# Substitutions in a nanobody against a bacterial HPt domain

The target is a bacterial HPt domain-containing protein, and the binder is a 113-residue nanobody.

Target sequence: MASLSSEPRITAPALDRPIDLVHLSRVAFGDRALEREVLGLFMRQSAIQLDRLKGARTAQTFGVAAHTLKGSALGIGAQHVAIIAAEAEALAGQHDTAEAFEVLARLEARVAESHLYISQLLAGGH

Starting nanobody: QVQLVESGGGLVQPGRSLRLSCAASGYIFSNTMMAWYRQAPGKQRELVASIINPDRIYYADSVKGRFTISRDNGKNTVYLQMNSLKPEDTAVYYCNVGATIYWGQGTQVTVSS

The predicted pose of the binder on its target:
């Protein structure tokens, strides 16, 4: 990747799942009921924190929401979300800039991807 | 999959106006972010305007006061009203609507006398 641009980047190969299921199984101790509960919690928490990021009017509010989303994503193995949330956290003092709007758009994309994936897992009896 | 269709480009004289639109379909958050980018020949793609809600809007310095981004409630459609067009606004314009990392074909805007 030699070009520097404000465009979103494509980083997800075909085998790169939105949720690392091995990690999920490990943190849930192989308990499928617990896996389902933490997946549901992540869907709710990620939606809340994304809305807080979109509505943030201060560096502190933006940074706390980004940090919380990062931690939640790391906890269940949502690696794509965690990476972009960390970028957002680093931009907390710049929430009105092109960079912040672009990072939020990429973050929204990864959260939506994870929600779709999780919904399919939960619908399929995982 | 999110699908994006840009429209409204064309050839216009300096000082004139164009209105771009972009419709999206597929999985989208109810409060999705919407944006317009542009890419001129030999230049990198740049963010022109982005809207989260009516009080969270970004405009590039080069277009402030001339361009207006807006969205249609419930239709997942974003618009870019481009007034007082200048030759330096000549570019392919791309939209980004919803949670997508894909780009459409764009719509050409050419401002020339």

Residues are numbered sequentially along each chain, without an antibody numbering scheme. Every structure here, and every gain, loss or tie, is a computed estimate and not a measurement.

The starting design sits against a mostly helical face of the target. In CDR1, Phe29, Asn31, Thr32 and Met33 span the surface around the target's Lys54 and Glu108. In CDR2, Ser50, Ile52 and Tyr58 gather around target Phe101, while Asp55 and Arg56 reach the neighboring loops. Framework residues Tyr37 and Leu47 rest on target Glu102, and Ala99 of CDR3 lies against target Glu108 and Ala109.

Each design is built on and compared with the baseline, the best design up to that point. All substitutions are in the nanobody.

## Ser50Ala

Ser50 rests against the target's Phe101. What happens when it loses its hydroxyl?

The substitution is predicted to be neutral and is not kept. Alanine touches the same ring, suggesting that the hydroxyl contributes little.

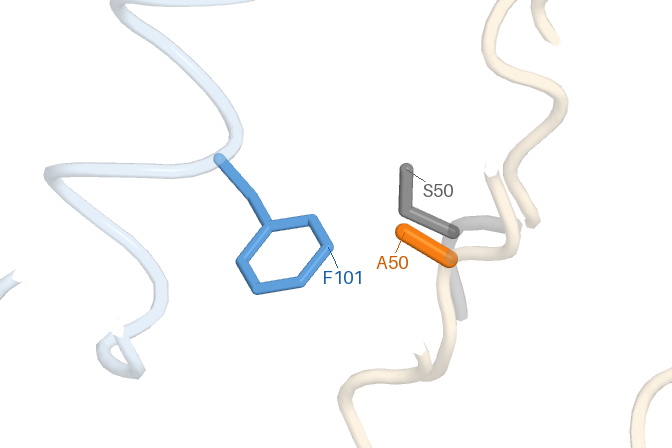
Ser50Ala beside target Phe101, with the old side chain gray, the new one orange and target residues blue. Here and below, any dashes link polar atoms that lie close in one sampled model; the discussion ignores those that don't recur across predictions.

## Met33Val

Met33 lies across the target's Lys54, Phe101, Leu104, Ala105 and Glu108, and its backbone hydrogen-bonds to Glu108. How does the shorter valine compare?

Predicted affinity increases, and this design becomes the baseline. Val33 keeps the backbone bond and the contacts with Leu104 and Ala105, while the nanobody's Asn31 now leans on Lys54. A compact, less flexible side chain probably fits this hydrophobic patch more easily.

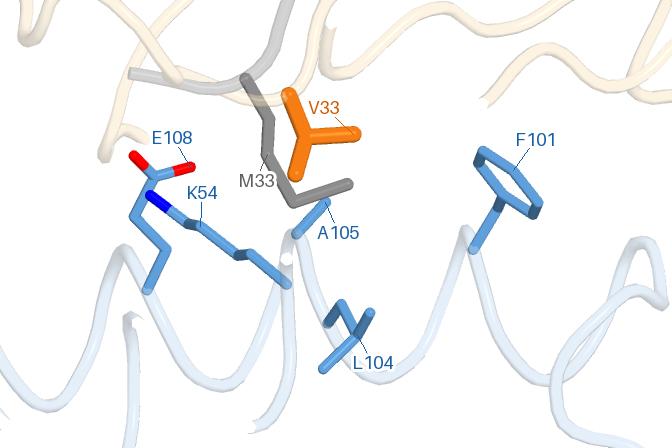
Met33Val among target Lys54, Phe101, Leu104, Ala105 and Glu108.

## Asp55Trp

Asp55 forms a salt bridge with target Arg57 in the starting design but has no stable partner in this baseline. What does tryptophan do here?

Predicted affinity is about the same, so the baseline stands. Trp55 only grazes Arg57, apparently finding little surface to cover, and the nanobody's Thr32 loses its hydrogen bond to target Glu108.

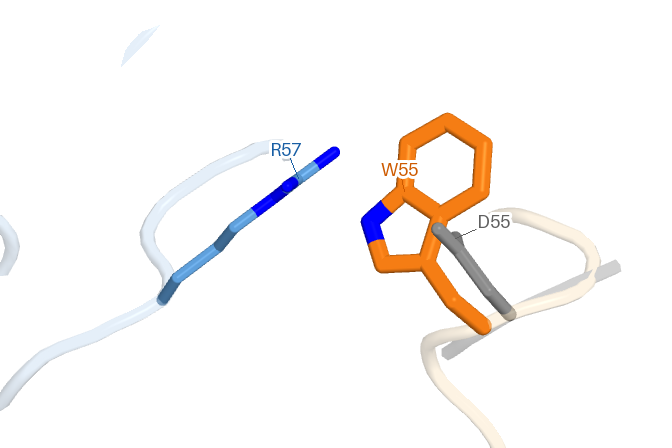
Asp55Trp near target Arg57.

## Val33Tyr

Val33 nestles against the target's Leu104 and Ala105. How does an aromatic ring fare in its place?

The design underperforms badly in silico and is dropped. Tyr33 retains Ala105 and the backbone bond to target Glu108 but loses Leu104, and the nanobody's Ser50 parts from target Phe101. The ring is probably too bulky for the space.

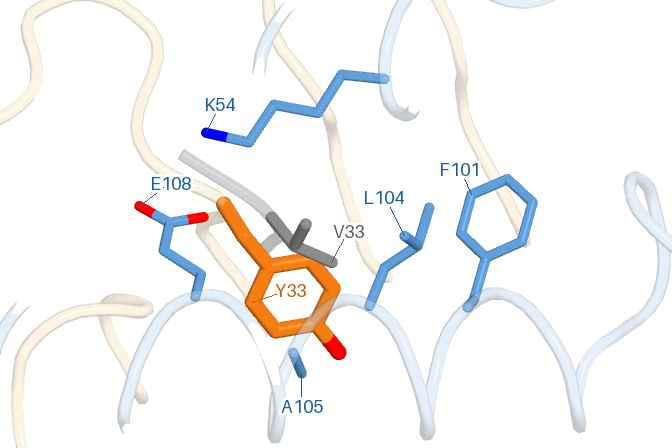
Val33Tyr with target Lys54, Phe101, Leu104, Ala105 and Glu108.

## Asp55Lys

Asp55 still makes no lasting contact with the target. Does reversing its charge matter?

The effect is predicted to be neutral, and aspartate stays. Lys55 finds no steady partner either, although the nanobody's Ile101 and Trp103 pick up contacts with target Ala109 and Arg9, respectively. Position 55 seems tolerant of very different side chains.

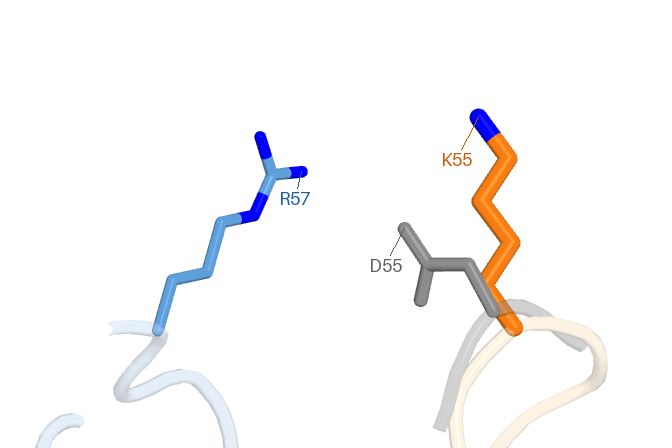
Asp55Lys near target Arg57.

## Gly98Met

Gly98, in CDR3, just brushes the target's Glu108. What comes of giving it a long, nonpolar side chain?

The design is less likely to bind, by the model, and is set aside. Met98 only skims target Ala105, Ala109 and Ala112. The nanobody's Ala99 gains a contact with target Arg106, but Thr32 loses its bond to Glu108. Methionine may disturb the loop without burying enough surface to compensate.

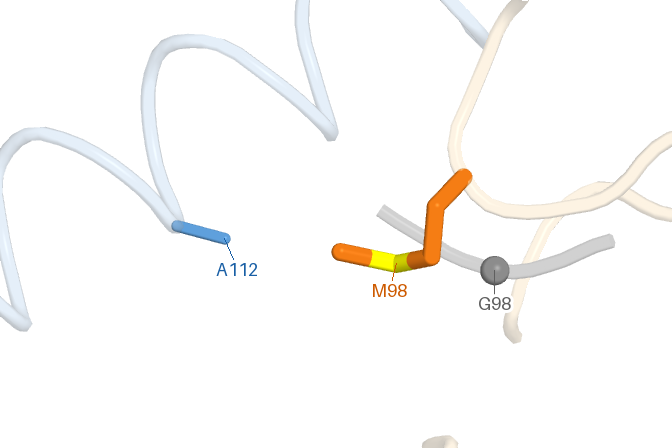
Gly98Met beside target Ala112.

## Ser50Asp/Ile101Ala/Tyr102Asp

Ser50 touches target Phe101, Ile101 lightly meets target Ala109, and the nanobody's Tyr102 has no regular partner. What do two aspartates and an alanine do together?

The combination is predicted to be strongly deleterious and is discarded. The model cannot place the nanobody with confidence, so there are no new contacts to interpret. Burying a charge against Phe101 could be costly, but no single substitution can be blamed.

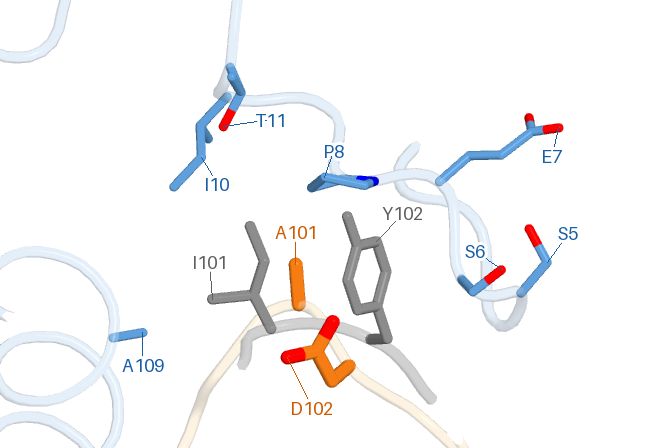
Ile101Ala and Tyr102Asp, laid onto the earlier design's pose, near target Ser5 to Pro8, Ile10, Thr11 and Ala109.

## Phe29Ser

Phe29 covers a broad patch in the starting design, but in this baseline it scarcely reaches target Glu108. How does a small polar residue compare?

It outperforms phenylalanine in silico and is carried forward. Ser29 makes only glancing contact with target Lys54 and Glu108, so the contacts do not explain the gain. Removing a poorly buried hydrophobic ring may help.

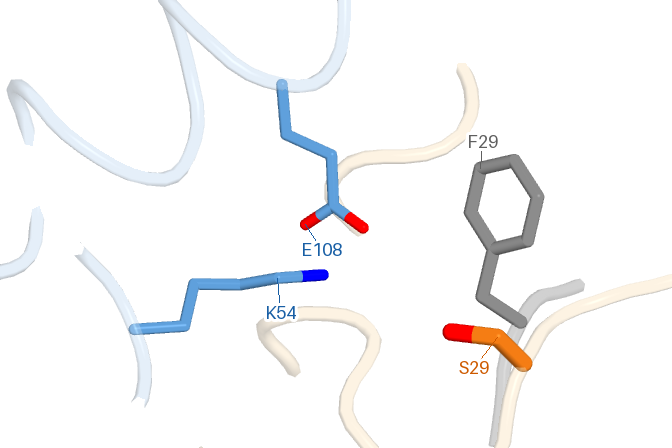
Phe29Ser near target Lys54 and Glu108.

## Gly98Lys/Thr100Asp/Ile101Leu

These CDR3 residues now all meet the target's Ala109: Gly98 through a hydrogen bond between backbones, Thr100 faintly and Ile101 by packing. What follows from changing all three?

The set is predicted to be beneficial and forms the new baseline. Lys98 lies along target Glu108, Ala109 and Ala112, and Leu101 covers Ala109 and Glu113. Asp100 forms a salt bridge with target Arg110, despite sitting near the like-charged Glu113. The framework's Tyr37 also gains a hydrogen bond to target Glu102. Broader coverage of the helix probably helps, though this design alone cannot divide the credit.

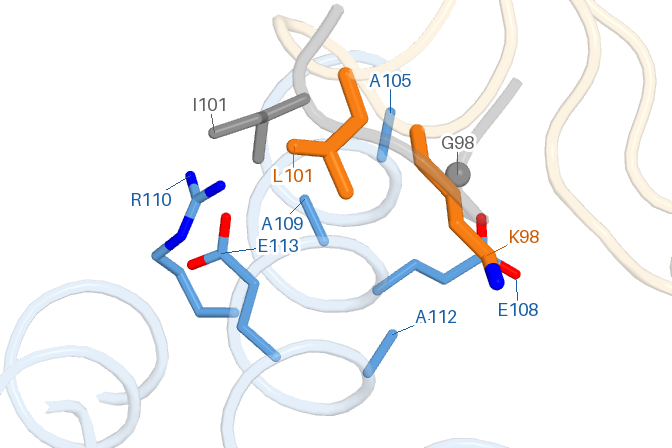
Gly98Lys and Ile101Leu along target Ala105, Glu108, Ala109, Arg110, Ala112 and Glu113.

## Val33Tyr with the new CDR3

Val33 now packs against target Glu108 as well as Leu104 and Ala105. How does tyrosine behave in this setting?

Predicted affinity again decreases sharply, and valine stays. Tyr33 holds only Ala105 and the backbone bond to Glu108, while the framework's Tyr37 and Leu47 lose their contacts with the target. The ring may be wedging the two surfaces apart.

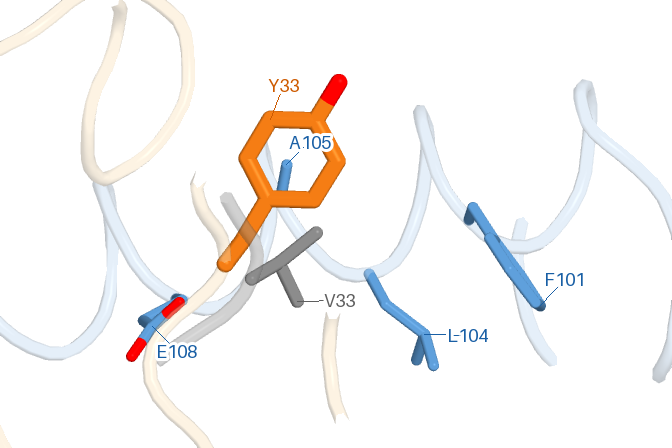
Val33Tyr among target Phe101, Leu104, Ala105 and Glu108.

## Ile52Asn

Ile52 sits against the target's Lys54 and Phe101. What is the effect of a polar side chain of similar size?

The design underperforms in silico and is not adopted. Asn52 hydrogen-bonds to the backbone of Lys54 but gives up both packing contacts, and the nanobody's Val33 loses target Leu104. The new bond apparently does not repay the lost hydrophobic fit.

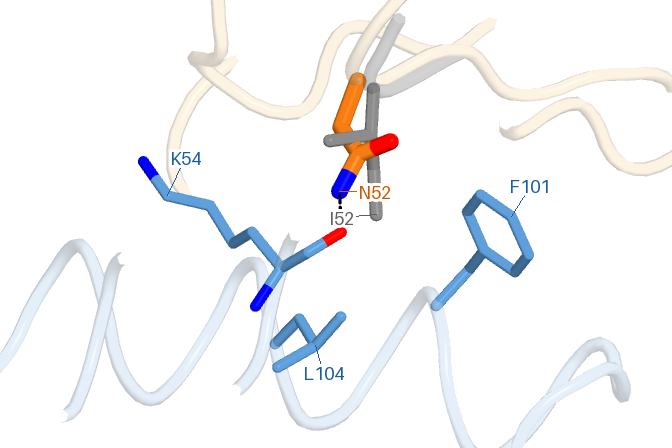
Ile52Asn beside target Lys54, Phe101 and Leu104.

## Asn31Tyr/Val33Thr/Asp100Glu

Asn31 hydrogen-bonds to target Asp51 and Lys54, Val33 fills the patch at target Leu104 and Ala105, and Asp100 pairs with target Arg110. How do these three substitutions work together?

The design is far less likely to bind, by the model, and the baseline holds. Tyr31 keeps only a backbone bond to Lys54. Thr33 adds a hydrogen bond to target Glu108 but loses its packing, while Glu100 preserves the salt bridge. The CDR1 losses are a plausible cause, though none is tested alone.

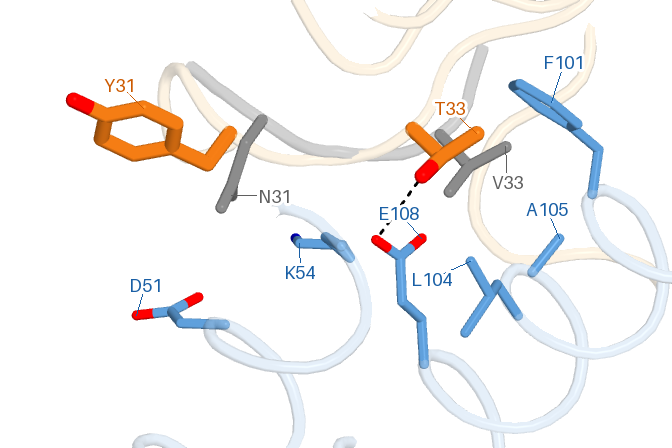
Asn31Tyr and Val33Thr with target Asp51, Lys54, Phe101, Leu104, Ala105 and Glu108.

## Lys98Gly

Lys98 stretches over the target's Glu108, Ala109 and Ala112. What happens if it alone reverts to glycine?

Predicted affinity decreases, so lysine remains. Gly98 makes only faint contacts, and the salt bridge from Asp100 to target Arg110 disappears. This shows that lysine contributes in the current CDR3. Since methionine fared worse than glycine in an earlier baseline, length alone seems insufficient, and a positive charge near Glu108 may matter.

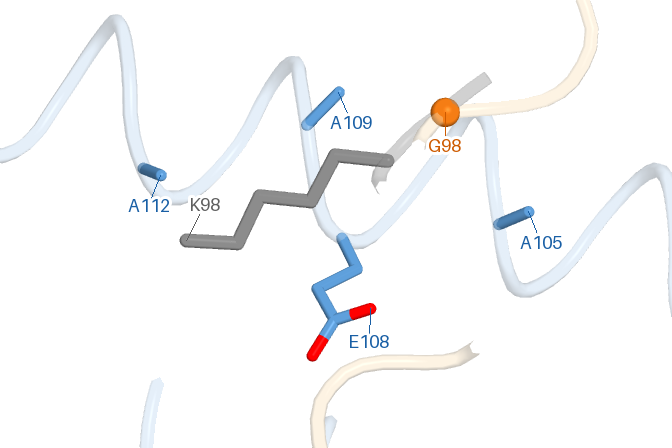
Lys98Gly near target Ala105, Glu108, Ala109 and Ala112.

## Asn53Asp

Asn53 is at the very edge of contact with target Lys54. Does a negative charge change anything?

The substitution is predicted to be neutral and is left out. Asp53 touches Lys54 just as lightly and forms no salt bridge, so the charges probably stay too far apart or too exposed to matter.

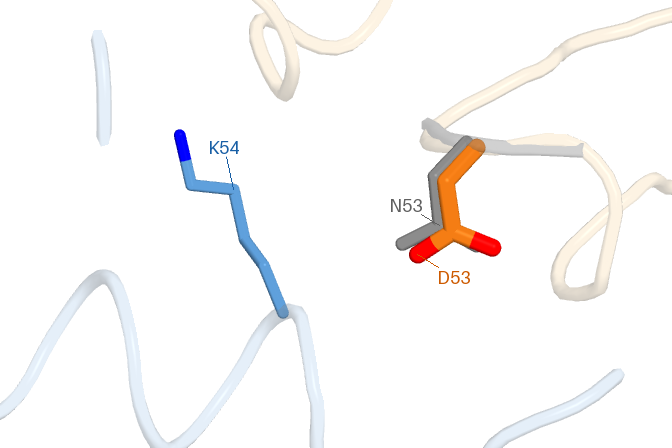
Asn53Asp near target Lys54.

## Ala99Phe

Ala99 now rests on the target's Ala105 and Arg106. How is a large ring received here?

Predicted affinity is essentially unchanged, and alanine is retained. Phe99 meets the same two residues, while the framework's Leu47 loses target Glu102. There seems to be room for the ring but little to gain from it.

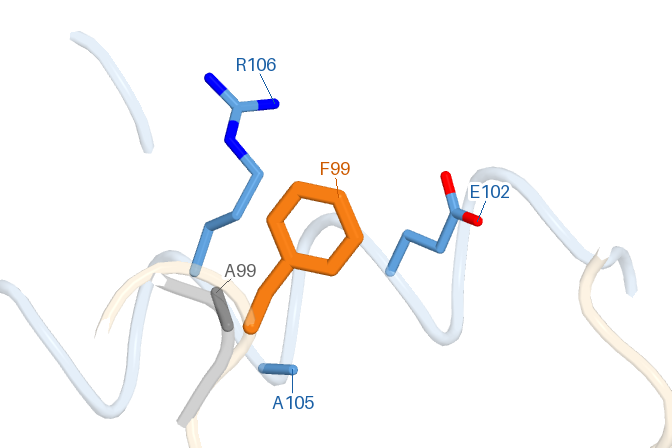
Ala99Phe beside target Glu102, Ala105 and Arg106.

## Ala99Val

With Ala99 still against target Ala105 and Arg106, what does a small branched side chain do?

Valine is predicted to be deleterious and is rejected. It keeps both contacts, though the nanobody's Val33 stops packing against target Glu108. Size is an unlikely explanation, given that phenylalanine is tolerated. Branching next to the backbone may instead strain the loop.

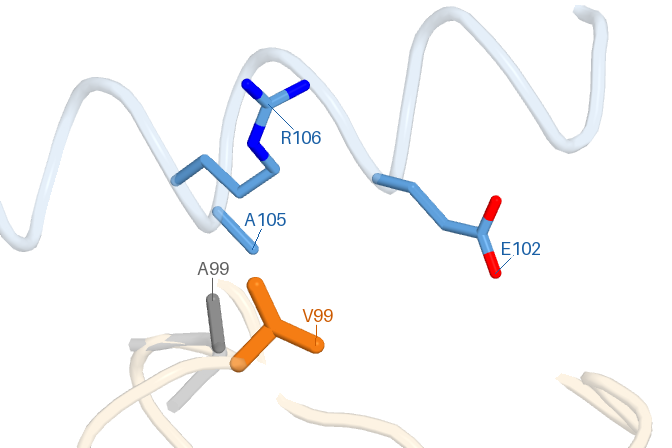
Ala99Val beside target Glu102, Ala105 and Arg106.

## Ile52Trp

Ile52 bridges the target's Lys54 and Phe101. How does a much larger hydrophobic residue perform?

It underperforms by a wide margin in silico, so isoleucine stays. Trp52 keeps both contacts, reaches target Leu104 and hydrogen-bonds to the Lys54 backbone. However, the nanobody's Val33 loses Leu104, Asn31 loses a bond to Lys54, and Tyr37 loses its bond to target Glu102. Tryptophan appears to gain its contacts by crowding out its neighbors.

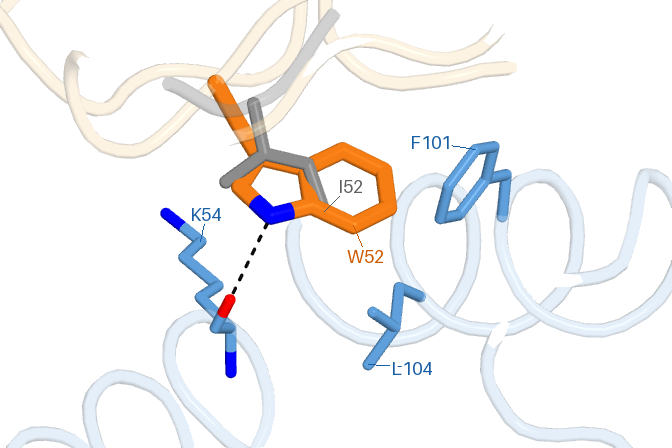
Ile52Trp among target Lys54, Phe101 and Leu104.

## Ser50Arg/Tyr58Glu/Asp100Glu

Ser50 touches target Phe101, Tyr58 covers target Thr97, Ala98 and Phe101, and Asp100 pairs with target Arg110. What results from putting long, charged side chains at all three?

Predicted affinity decreases steeply, and the design is discarded. Arg50 reaches Phe101 and target Ala105, Glu58 retains only Phe101, and Glu100 has no steady partner. The nanobody's Asn31 and Tyr37 each lose a hydrogen bond. Charges probably suit the surface around Phe101 poorly, but the three effects cannot be separated.

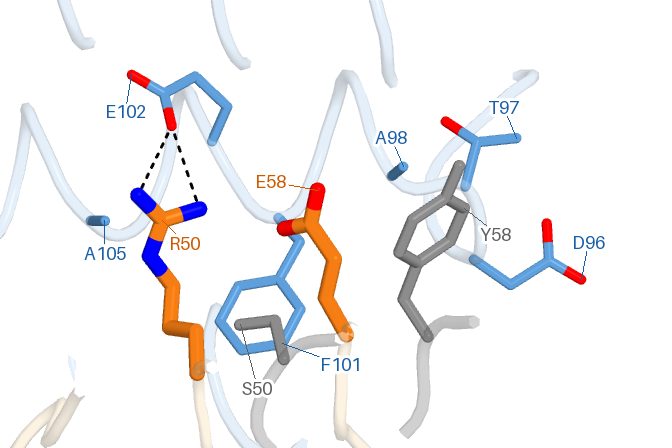
Ser50Arg and Tyr58Glu with target Asp96, Thr97, Ala98, Phe101, Glu102 and Ala105.

## Arg56Glu

Arg56 hydrogen-bonds to the target backbone at Leu53, Lys54 and His95 and lies against Phe101. What does the opposite charge do?

The substitution is predicted to be severely deleterious and is not kept. No reliable pose emerges. Arginine probably anchors CDR2 by donating hydrogen bonds to backbone carbonyls, which a charged glutamate cannot do.

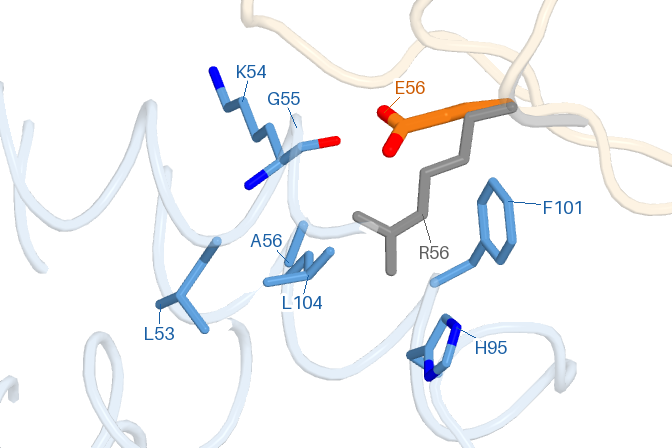
Arg56Glu, laid onto the earlier design's pose, with target Leu53 to Ala56, His95, Phe101 and Leu104.

## The resulting design

The best design overall carries Phe29Ser/Met33Val/Gly98Lys/Thr100Asp/Ile101Leu. By the model, it is far more likely to bind than the starting nanobody, and its interface is predicted with confidence.

Final nanobody: QVQLVESGGGLVQPGRSLRLSCAASGYISSNTVMAWYRQAPGKQRELVASIINPDRIYYADSVKGRFTISRDNGKNTVYLQMNSLKPEDTAVYYCNVKADLYWGQGTQVTVSS

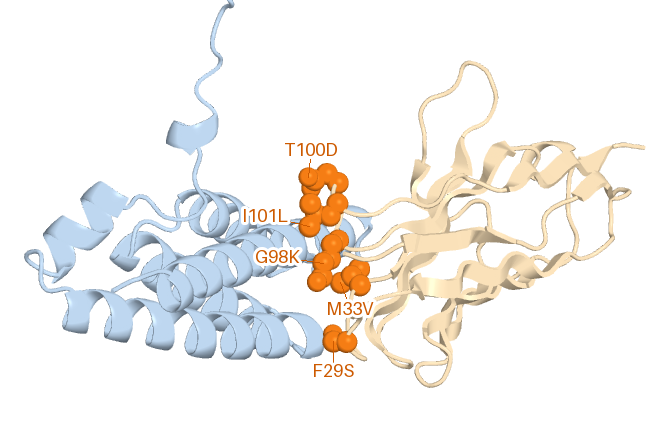
The whole final complex, with the target pale blue, the binder pale orange and the side chains that differ from the start as orange spheres.

## What does this target want from a binder?

The predictions favor compact hydrophobic residues at the center, with Val33 on the target's Leu104 and Ala105 and Ile52 between its Lys54 and Phe101. Around them, they favor the hydrogen-bond donor Arg56 against the target backbone and the long, positive Lys98 beside target Glu108.

The favored design also has Asn31 bonded to target Asp51 and Lys54, Tyr58 over target Phe101, Asp100 paired with target Arg110, and Leu101 on target Ala109 and Glu113, although these positions are only tested in combinations. Serine is preferred to phenylalanine at binder position 29, while positions 53 and 55 tolerate the substitutions tried.

The predictions argue against large rings at binder positions 33 and 52, asparagine at 52, glutamate at 56, methionine or glycine at 98, and valine at 99. More tentatively, they disfavor charges at 50 and 58. An added contact seems worth little when it displaces the ones around it.